The target is a thioesterase from Bacilli, or possibly one domain of it. The site is a surface made mostly of β-strands, with neighbouring loops, where small hydrophobic side chains lie among charged ones.

Target sequence: MIGVKKIVVKDEDIDGLNHVNNSVYLNYLETARENWYINAAGYSYEDFHKENLGTAVLRIDILYKKEAVLHDVLSVTTTPKKLGNTSFVFEQKIRNEKDEVVCEAVVTKVMIDLTTRKSVPVIDSIARNF

The binder is an antibody Fv, and its starting sequence is: VH: QVQLVQSGAEVKKPGASVKVSCKASGYEFLLYNIHWVRQAPGQGLEWMGYINPNNGNTKYHQNFKDRVTMTRDTSISTAYMELSRLRSDDTAVYYCARTLVPHYDSNIFSYWGQGTTVTVSS VL: DIVMSQSPSSLSASVGDRVTITCKSSQSIYSDILGNNLLAWYQQKPGKSPKLLIYWASRRFSGVPDRFSGSGSGTDFTLTISSLQPEDFATYYCQQGYSGATFGQGTKLEIK

Binder residues are labelled VH or VL, and residues without a chain label belong to the target. Numbering runs sequentially along each chain and follows no antibody scheme. Every structure and every effect on binding described here comes from computation, not from experiment. Each trial makes one mutation in the reference, meaning the best design up to that point, and is compared with it.

## Trial 1: VH Arg98

VH arginine 98, at the base of CDR-H3, is mutated to leucine. In the reference, the arginine forms a salt bridge with the target's Asp99. Once this mutation is in the sequence, predicted affinity is much lower, and the starting design remains the reference.

The variant has no reliably modelled position on the target, so the leucine's contacts are unknown. Leucine has neither a charge nor a side-chain hydrogen-bond donor, and the likely cost is leaving the Asp99 carboxylate without its positive partner.

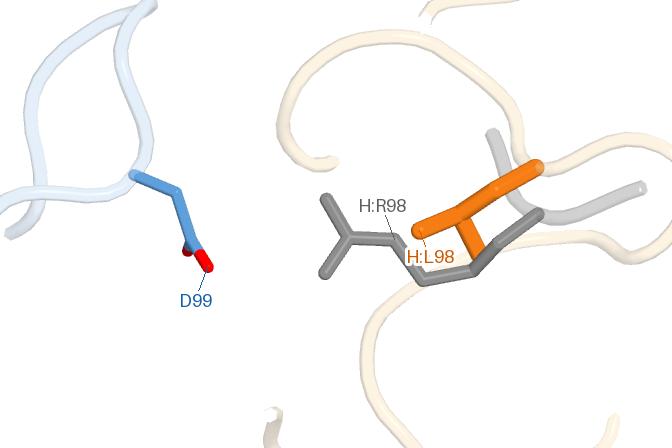
VH arginine 98 to leucine beside target Asp99, with the old side chain in gray, the new one in orange and the target in blue. In every panel, a dashed line is a polar contact in that particular model; some don't hold up in repeat predictions, and the text doesn't count them.

## Trial 2: VH Tyr32

VH tyrosine 32 in CDR-H1, which hydrogen-bonds to the same Asp99, is mutated to glutamate. With this mutation, the binder is expected to hold the target far less avidly. The tyrosine stays.

No dependable structure emerges for this complex. Glutamate normally cannot donate a hydrogen bond to aspartate, so the loss of that bond is a plausible cause, perhaps made worse by bringing two negative charges together.

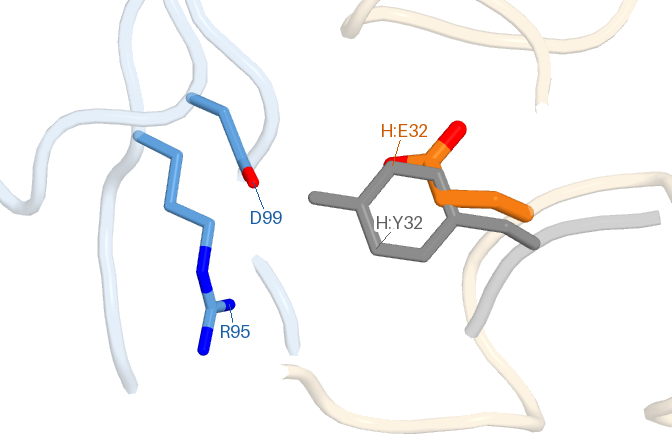
VH tyrosine 32 to glutamate, with target Arg95 and Asp99.

## Trial 3: VH Pro102

VH proline 102 in CDR-H3 is mutated to leucine. The proline rests against the target's Val4 and Ser75 and makes a backbone hydrogen bond to Lys6. If you make this mutation, predicted binding goes down, so the reference is unchanged.

Where the variant sits on the target is uncertain. Leucine is also hydrophobic, but it lacks the compact ring that restricts proline's backbone. That ring may both fit the strand surface and hold the loop in position for its hydrogen bond.

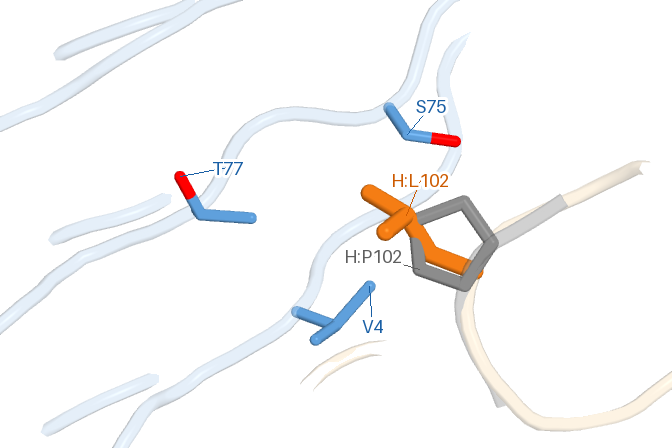
VH proline 102 to leucine, with target Val4, Ser75 and Thr77.

## Trial 4: VH Pro102

A different change is made at the same position: VH proline 102 to glycine, again replacing the residue that meets Val4, Ser75 and Lys6. The computed outcome for binding is a decline, and the proline is retained.

The modelling does not settle on a binding mode. Glycine has no side chain to lay against Val4 and Ser75, and it frees the backbone. Since both a larger and a smaller residue fall short, the shape and rigidity of proline probably matter more than size alone.

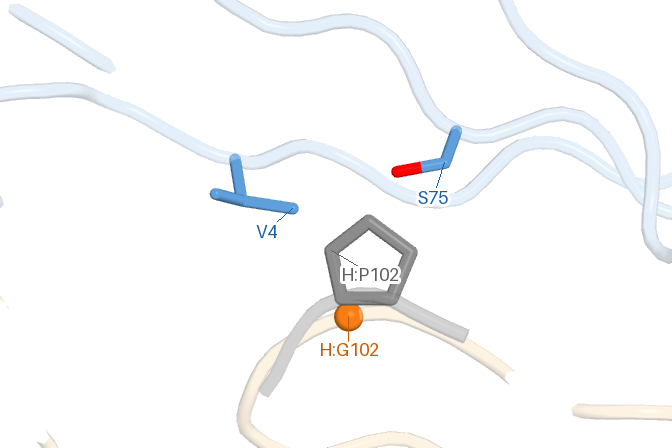
VH proline 102 to glycine, with target Val4 and Ser75.

## Trial 5: VH Leu31

VH leucine 31 in CDR-H1 is mutated to glutamine. The leucine lies against the target's Ile2 and Thr77. Once glutamine is in the sequence, affinity is predicted to be far lower, and the mutation is dropped.

The variant cannot be placed with confidence. Ile2 and the methyl group of Thr77 offer a nonpolar patch, which presumably suits leucine better than an amide that must give up water to sit there.

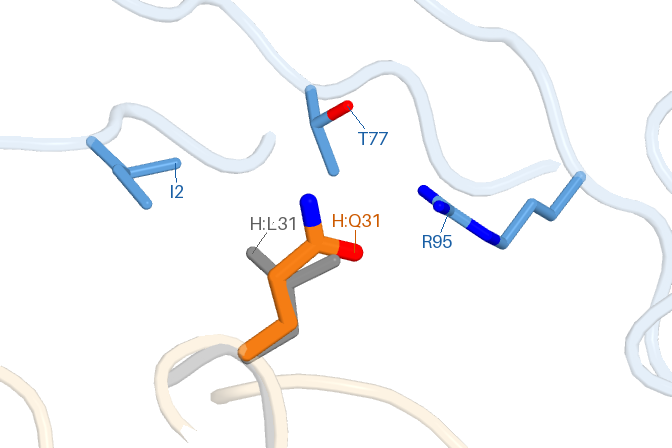
VH leucine 31 to glutamine, with the variant overlaid on the earlier design's pose and target Ile2, Thr77 and Arg95 drawn.

## Trial 6: VH Pro102

VH proline 102 is mutated to tyrosine, putting an aromatic side chain where the proline touches Val4 and Ser75 and bonds through its backbone to Lys6. With tyrosine here, the prediction is that the binder may well bind less avidly. The reference keeps its proline.

There is no trustworthy model of the new contacts. Aliphatic, minimal and aromatic replacements all rank below proline, which supports the idea that its ring gives this part of CDR-H3 a suitable shape.

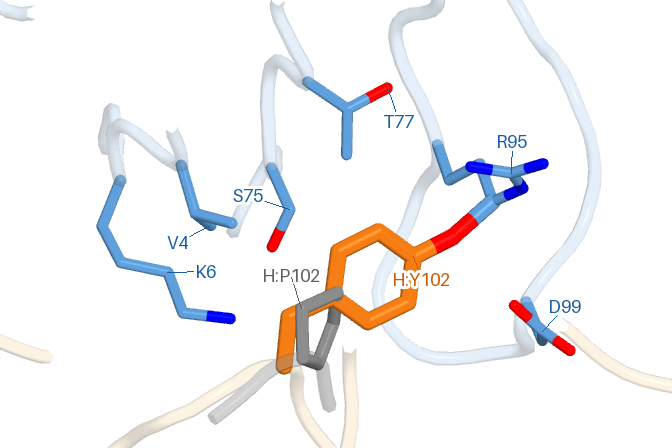
VH proline 102 to tyrosine, with target Val4, Lys6, Ser75, Thr77, Arg95 and Asp99.

## Trial 7: VL Gly35

VL glycine 35 in CDR-L1 is mutated to glutamate. The glycine makes no consistent contact with the target. If you make this mutation, modelled binding goes up, and the variant becomes the reference.

VL Glu35 lies against the target's Val8 and forms a salt bridge with Lys10. Both parts of the side chain seem useful: its methylene groups can cover the valine while its carboxylate reaches the lysine. The gain probably comes from extending the interface to residues that glycine cannot reach.

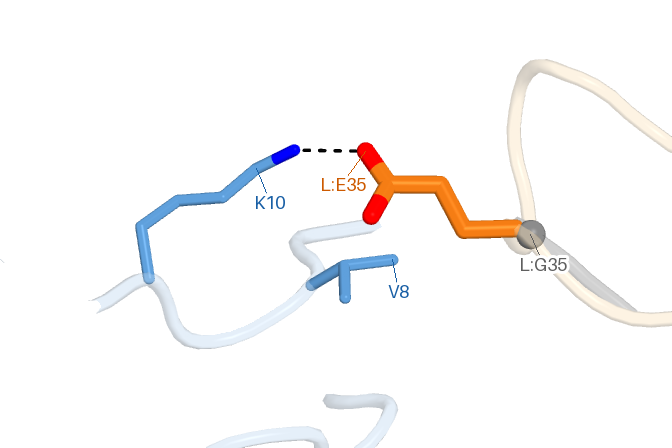
VL glycine 35 to glutamate, with target Val8 and Lys10.

## Trial 8: VH Tyr32

A change is made to the reference, which now carries VL Glu35: VH tyrosine 32 to isoleucine, at the position that hydrogen-bonds to Asp99. The predicted outcome for binding is a steep decline, and the mutation is not kept.

The bound arrangement is too uncertain to read contacts from. Isoleucine is uncharged and still fares badly, so repulsion alone cannot account for both results at this position. What isoleucine and glutamate both lack is a hydroxyl held out toward Asp99 on an aromatic ring, and that is the likelier explanation.

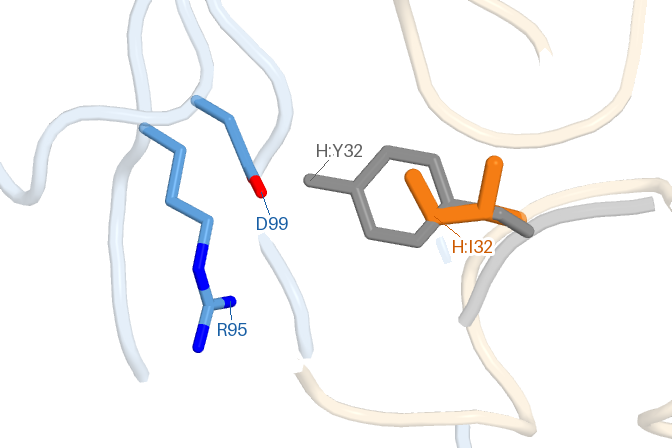
VH tyrosine 32 to isoleucine, with target Arg95 and Asp99.

## Trial 9: VH Leu31

VH leucine 31, in contact with Ile2 and Thr77, is mutated to tyrosine. Once tyrosine is in the sequence, computed affinity is much lower, so leucine stays.

No convincing placement is found for this variant. Tyrosine has plenty of nonpolar surface, but it is longer, flatter and polar at its tip. Taken with the glutamine result, this suggests that the patch prefers a medium-sized, wholly aliphatic side chain.

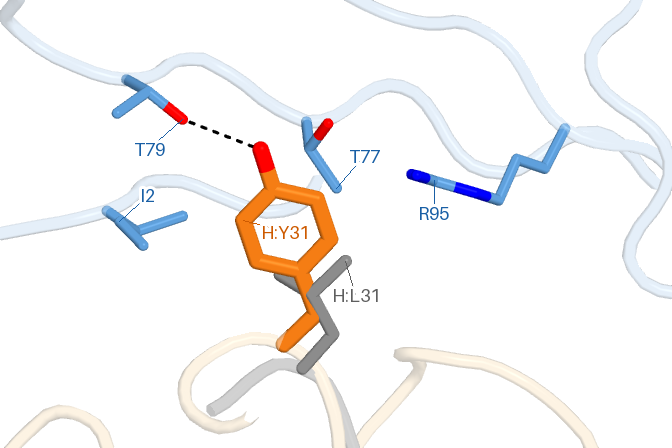
VH leucine 31 to tyrosine, with target Ile2, Thr77, Thr79 and Arg95.

## Trial 10: VH Arg98

VH arginine 98, the salt-bridge partner of Asp99, is mutated to asparagine. With asparagine, the binder is predicted to bind far less avidly. The arginine is retained.

The geometry of the complex is left unresolved. Asparagine can donate hydrogen bonds, but it is short and neutral. A polar replacement thus fares badly, as the nonpolar one does, which points to a need for arginine's charge, its reach, or both.

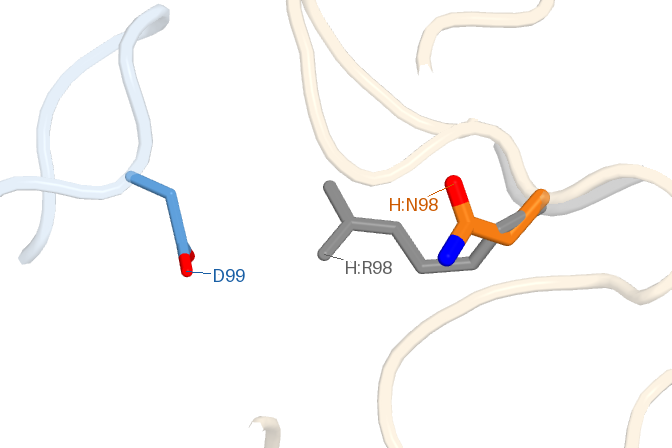
VH arginine 98 to asparagine, with target Asp99.

## Trial 11: VL Trp56

VL tryptophan 56 in CDR-L2 is mutated to leucine. The tryptophan presses against the target's Val73 and Glu97. If you make this mutation, predicted binding goes down sharply, and the reference stands.

The leucine's contacts cannot be assigned, because the model of the complex is unreliable. A broad indole can span a valine and the aliphatic stem of a glutamate at once, and leucine is probably too small to do the same.

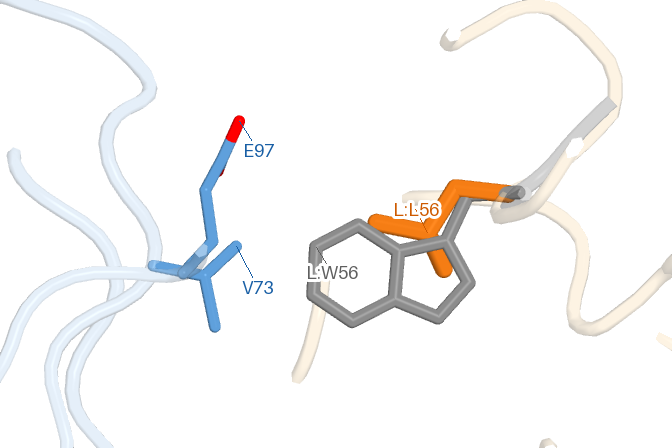
VL tryptophan 56 to leucine, with target Val73 and Glu97.

## Trial 12: VH Val101

A change is made in CDR-H3: VH valine 101 to serine. In the current reference, the valine sits against Lys6 and Glu97. The modelled outcome for binding is a large decline, and valine is kept.

VH Ser101 hydrogen-bonds to Lys6, and VH Tyr32 gains packing against Asp99. However, the valine's packing is gone, VL Tyr55 loses its hydrogen bond to Glu97, and VL Arg59 no longer packs against that residue. The valine appears to support the cluster around Glu97, and the new contacts do not seem to make up for loosening it.

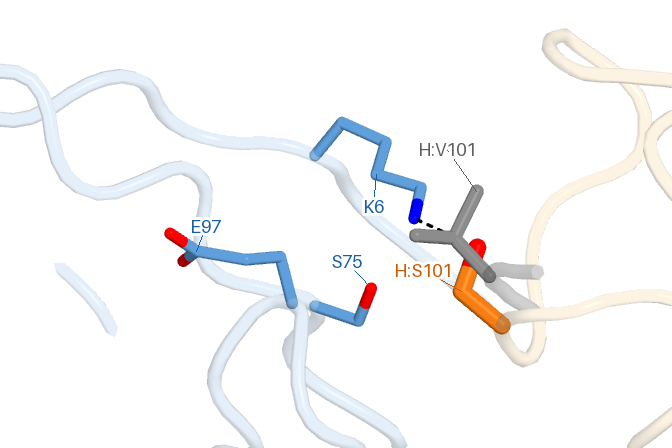
VH valine 101 to serine, with target Lys6, Ser75 and Glu97.

## Trial 13: VH His103

VH histidine 103 in CDR-H3 is mutated to glycine. The histidine leans on Val4 and makes a backbone hydrogen bond to Lys6. Once glycine is in the sequence, predicted affinity is much higher. This variant, which still carries VL Glu35, becomes the reference.

VH Gly103 only grazes Val4 and Lys6, while VL Ile33 gains a contact with Lys6. These contacts do not readily explain so large a gain. Glycine may relieve strain or crowding in the loop and let its neighbours settle around the lysine.

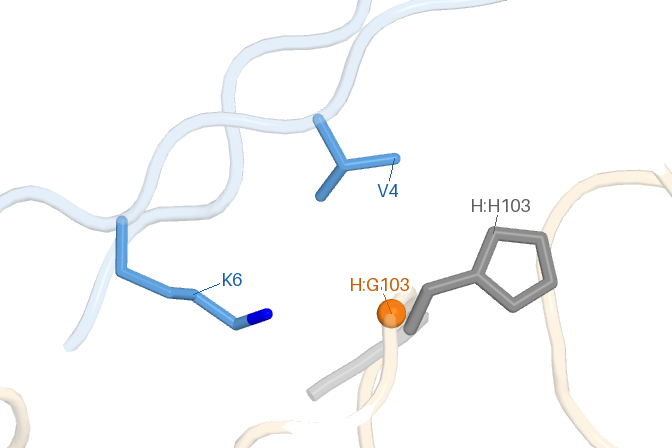
VH histidine 103 to glycine, with target Val4 and Lys6.

## Trial 14: VH Tyr104

VH tyrosine 104 in CDR-H3, which has no lasting contact with the target, is mutated to aspartate. With this mutation, the binder is expected to bind more avidly, and the variant becomes the reference.

VH Asp104 has no lasting contact either, so direct interactions do not explain the result. An effect on loop shape is possible, as is a longer-range attraction to the lysines of the site.

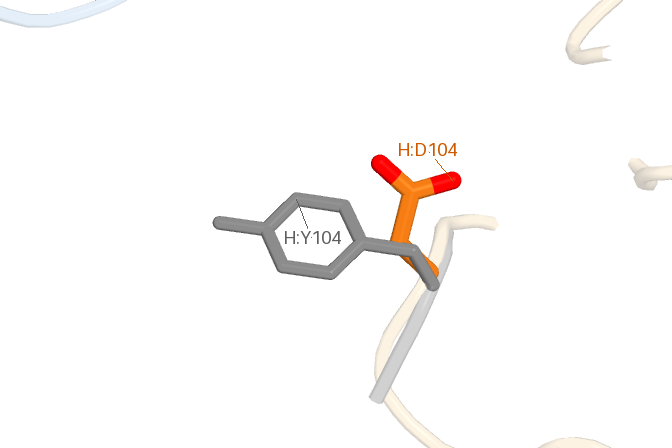
VH tyrosine 104 to aspartate, with no target residue near enough to be drawn.

## The best design and what the target wants

The top-ranked design carries VL glycine 35 to glutamate, VH histidine 103 to glycine and VH tyrosine 104 to aspartate. Its predicted binding is far better than that of the starting design, and its interface is modelled with confidence.

Its sequence is: VH: QVQLVQSGAEVKKPGASVKVSCKASGYEFLLYNIHWVRQAPGQGLEWMGYINPNNGNTKYHQNFKDRVTMTRDTSISTAYMELSRLRSDDTAVYYCARTLVPGDDSNIFSYWGQGTTVTVSS VL: DIVMSQSPSSLSASVGDRVTITCKSSQSIYSDILENNLLAWYQQKPGKSPKLLIYWASRRFSGVPDRFSGSGSGTDFTLTISSLQPEDFATYYCQQGYSGATFGQGTKLEIK

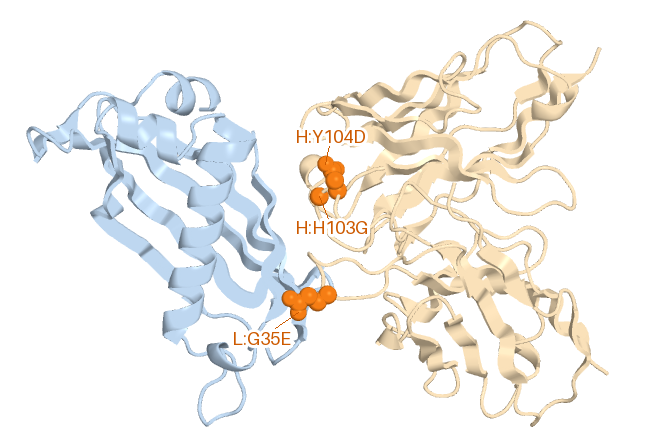
The whole final complex, with the target in pale blue, the binder in pale orange and the side chains that differ from the start as orange spheres.

The predictions favor a binder that gives the target's two acidic residues, Asp99 and Glu97, several partners. Asp99 is best served by a long cation at VH Arg98 and an aromatic hydrogen-bond donor at VH Tyr32. Glu97 is enclosed by the broad ring of VL Trp56 and the small hydrophobic VH Val101, with a hydrogen bond from VL Tyr55 and a salt bridge from VL Arg59. On the uncharged patches, the preferred residues are aliphatic VH Leu31 against Ile2 and Thr77, and rigid VH Pro102 against Val4 and Ser75.

The target's basic residues are matched with acids. VL Glu35 pairs with Lys10, and in the best design VH Asp105 pairs with Lys6 and VH Glu28 with Lys93 and Arg95, although no trial tests those two VH residues. In CDR-H3, the predictions also favor glycine at VH 103 and aspartate at VH 104, probably for indirect reasons. They argue against removing either partner of Asp99, putting polar side chains at VH 31 or VH 101, shrinking VL Trp56, or replacing VH Pro102.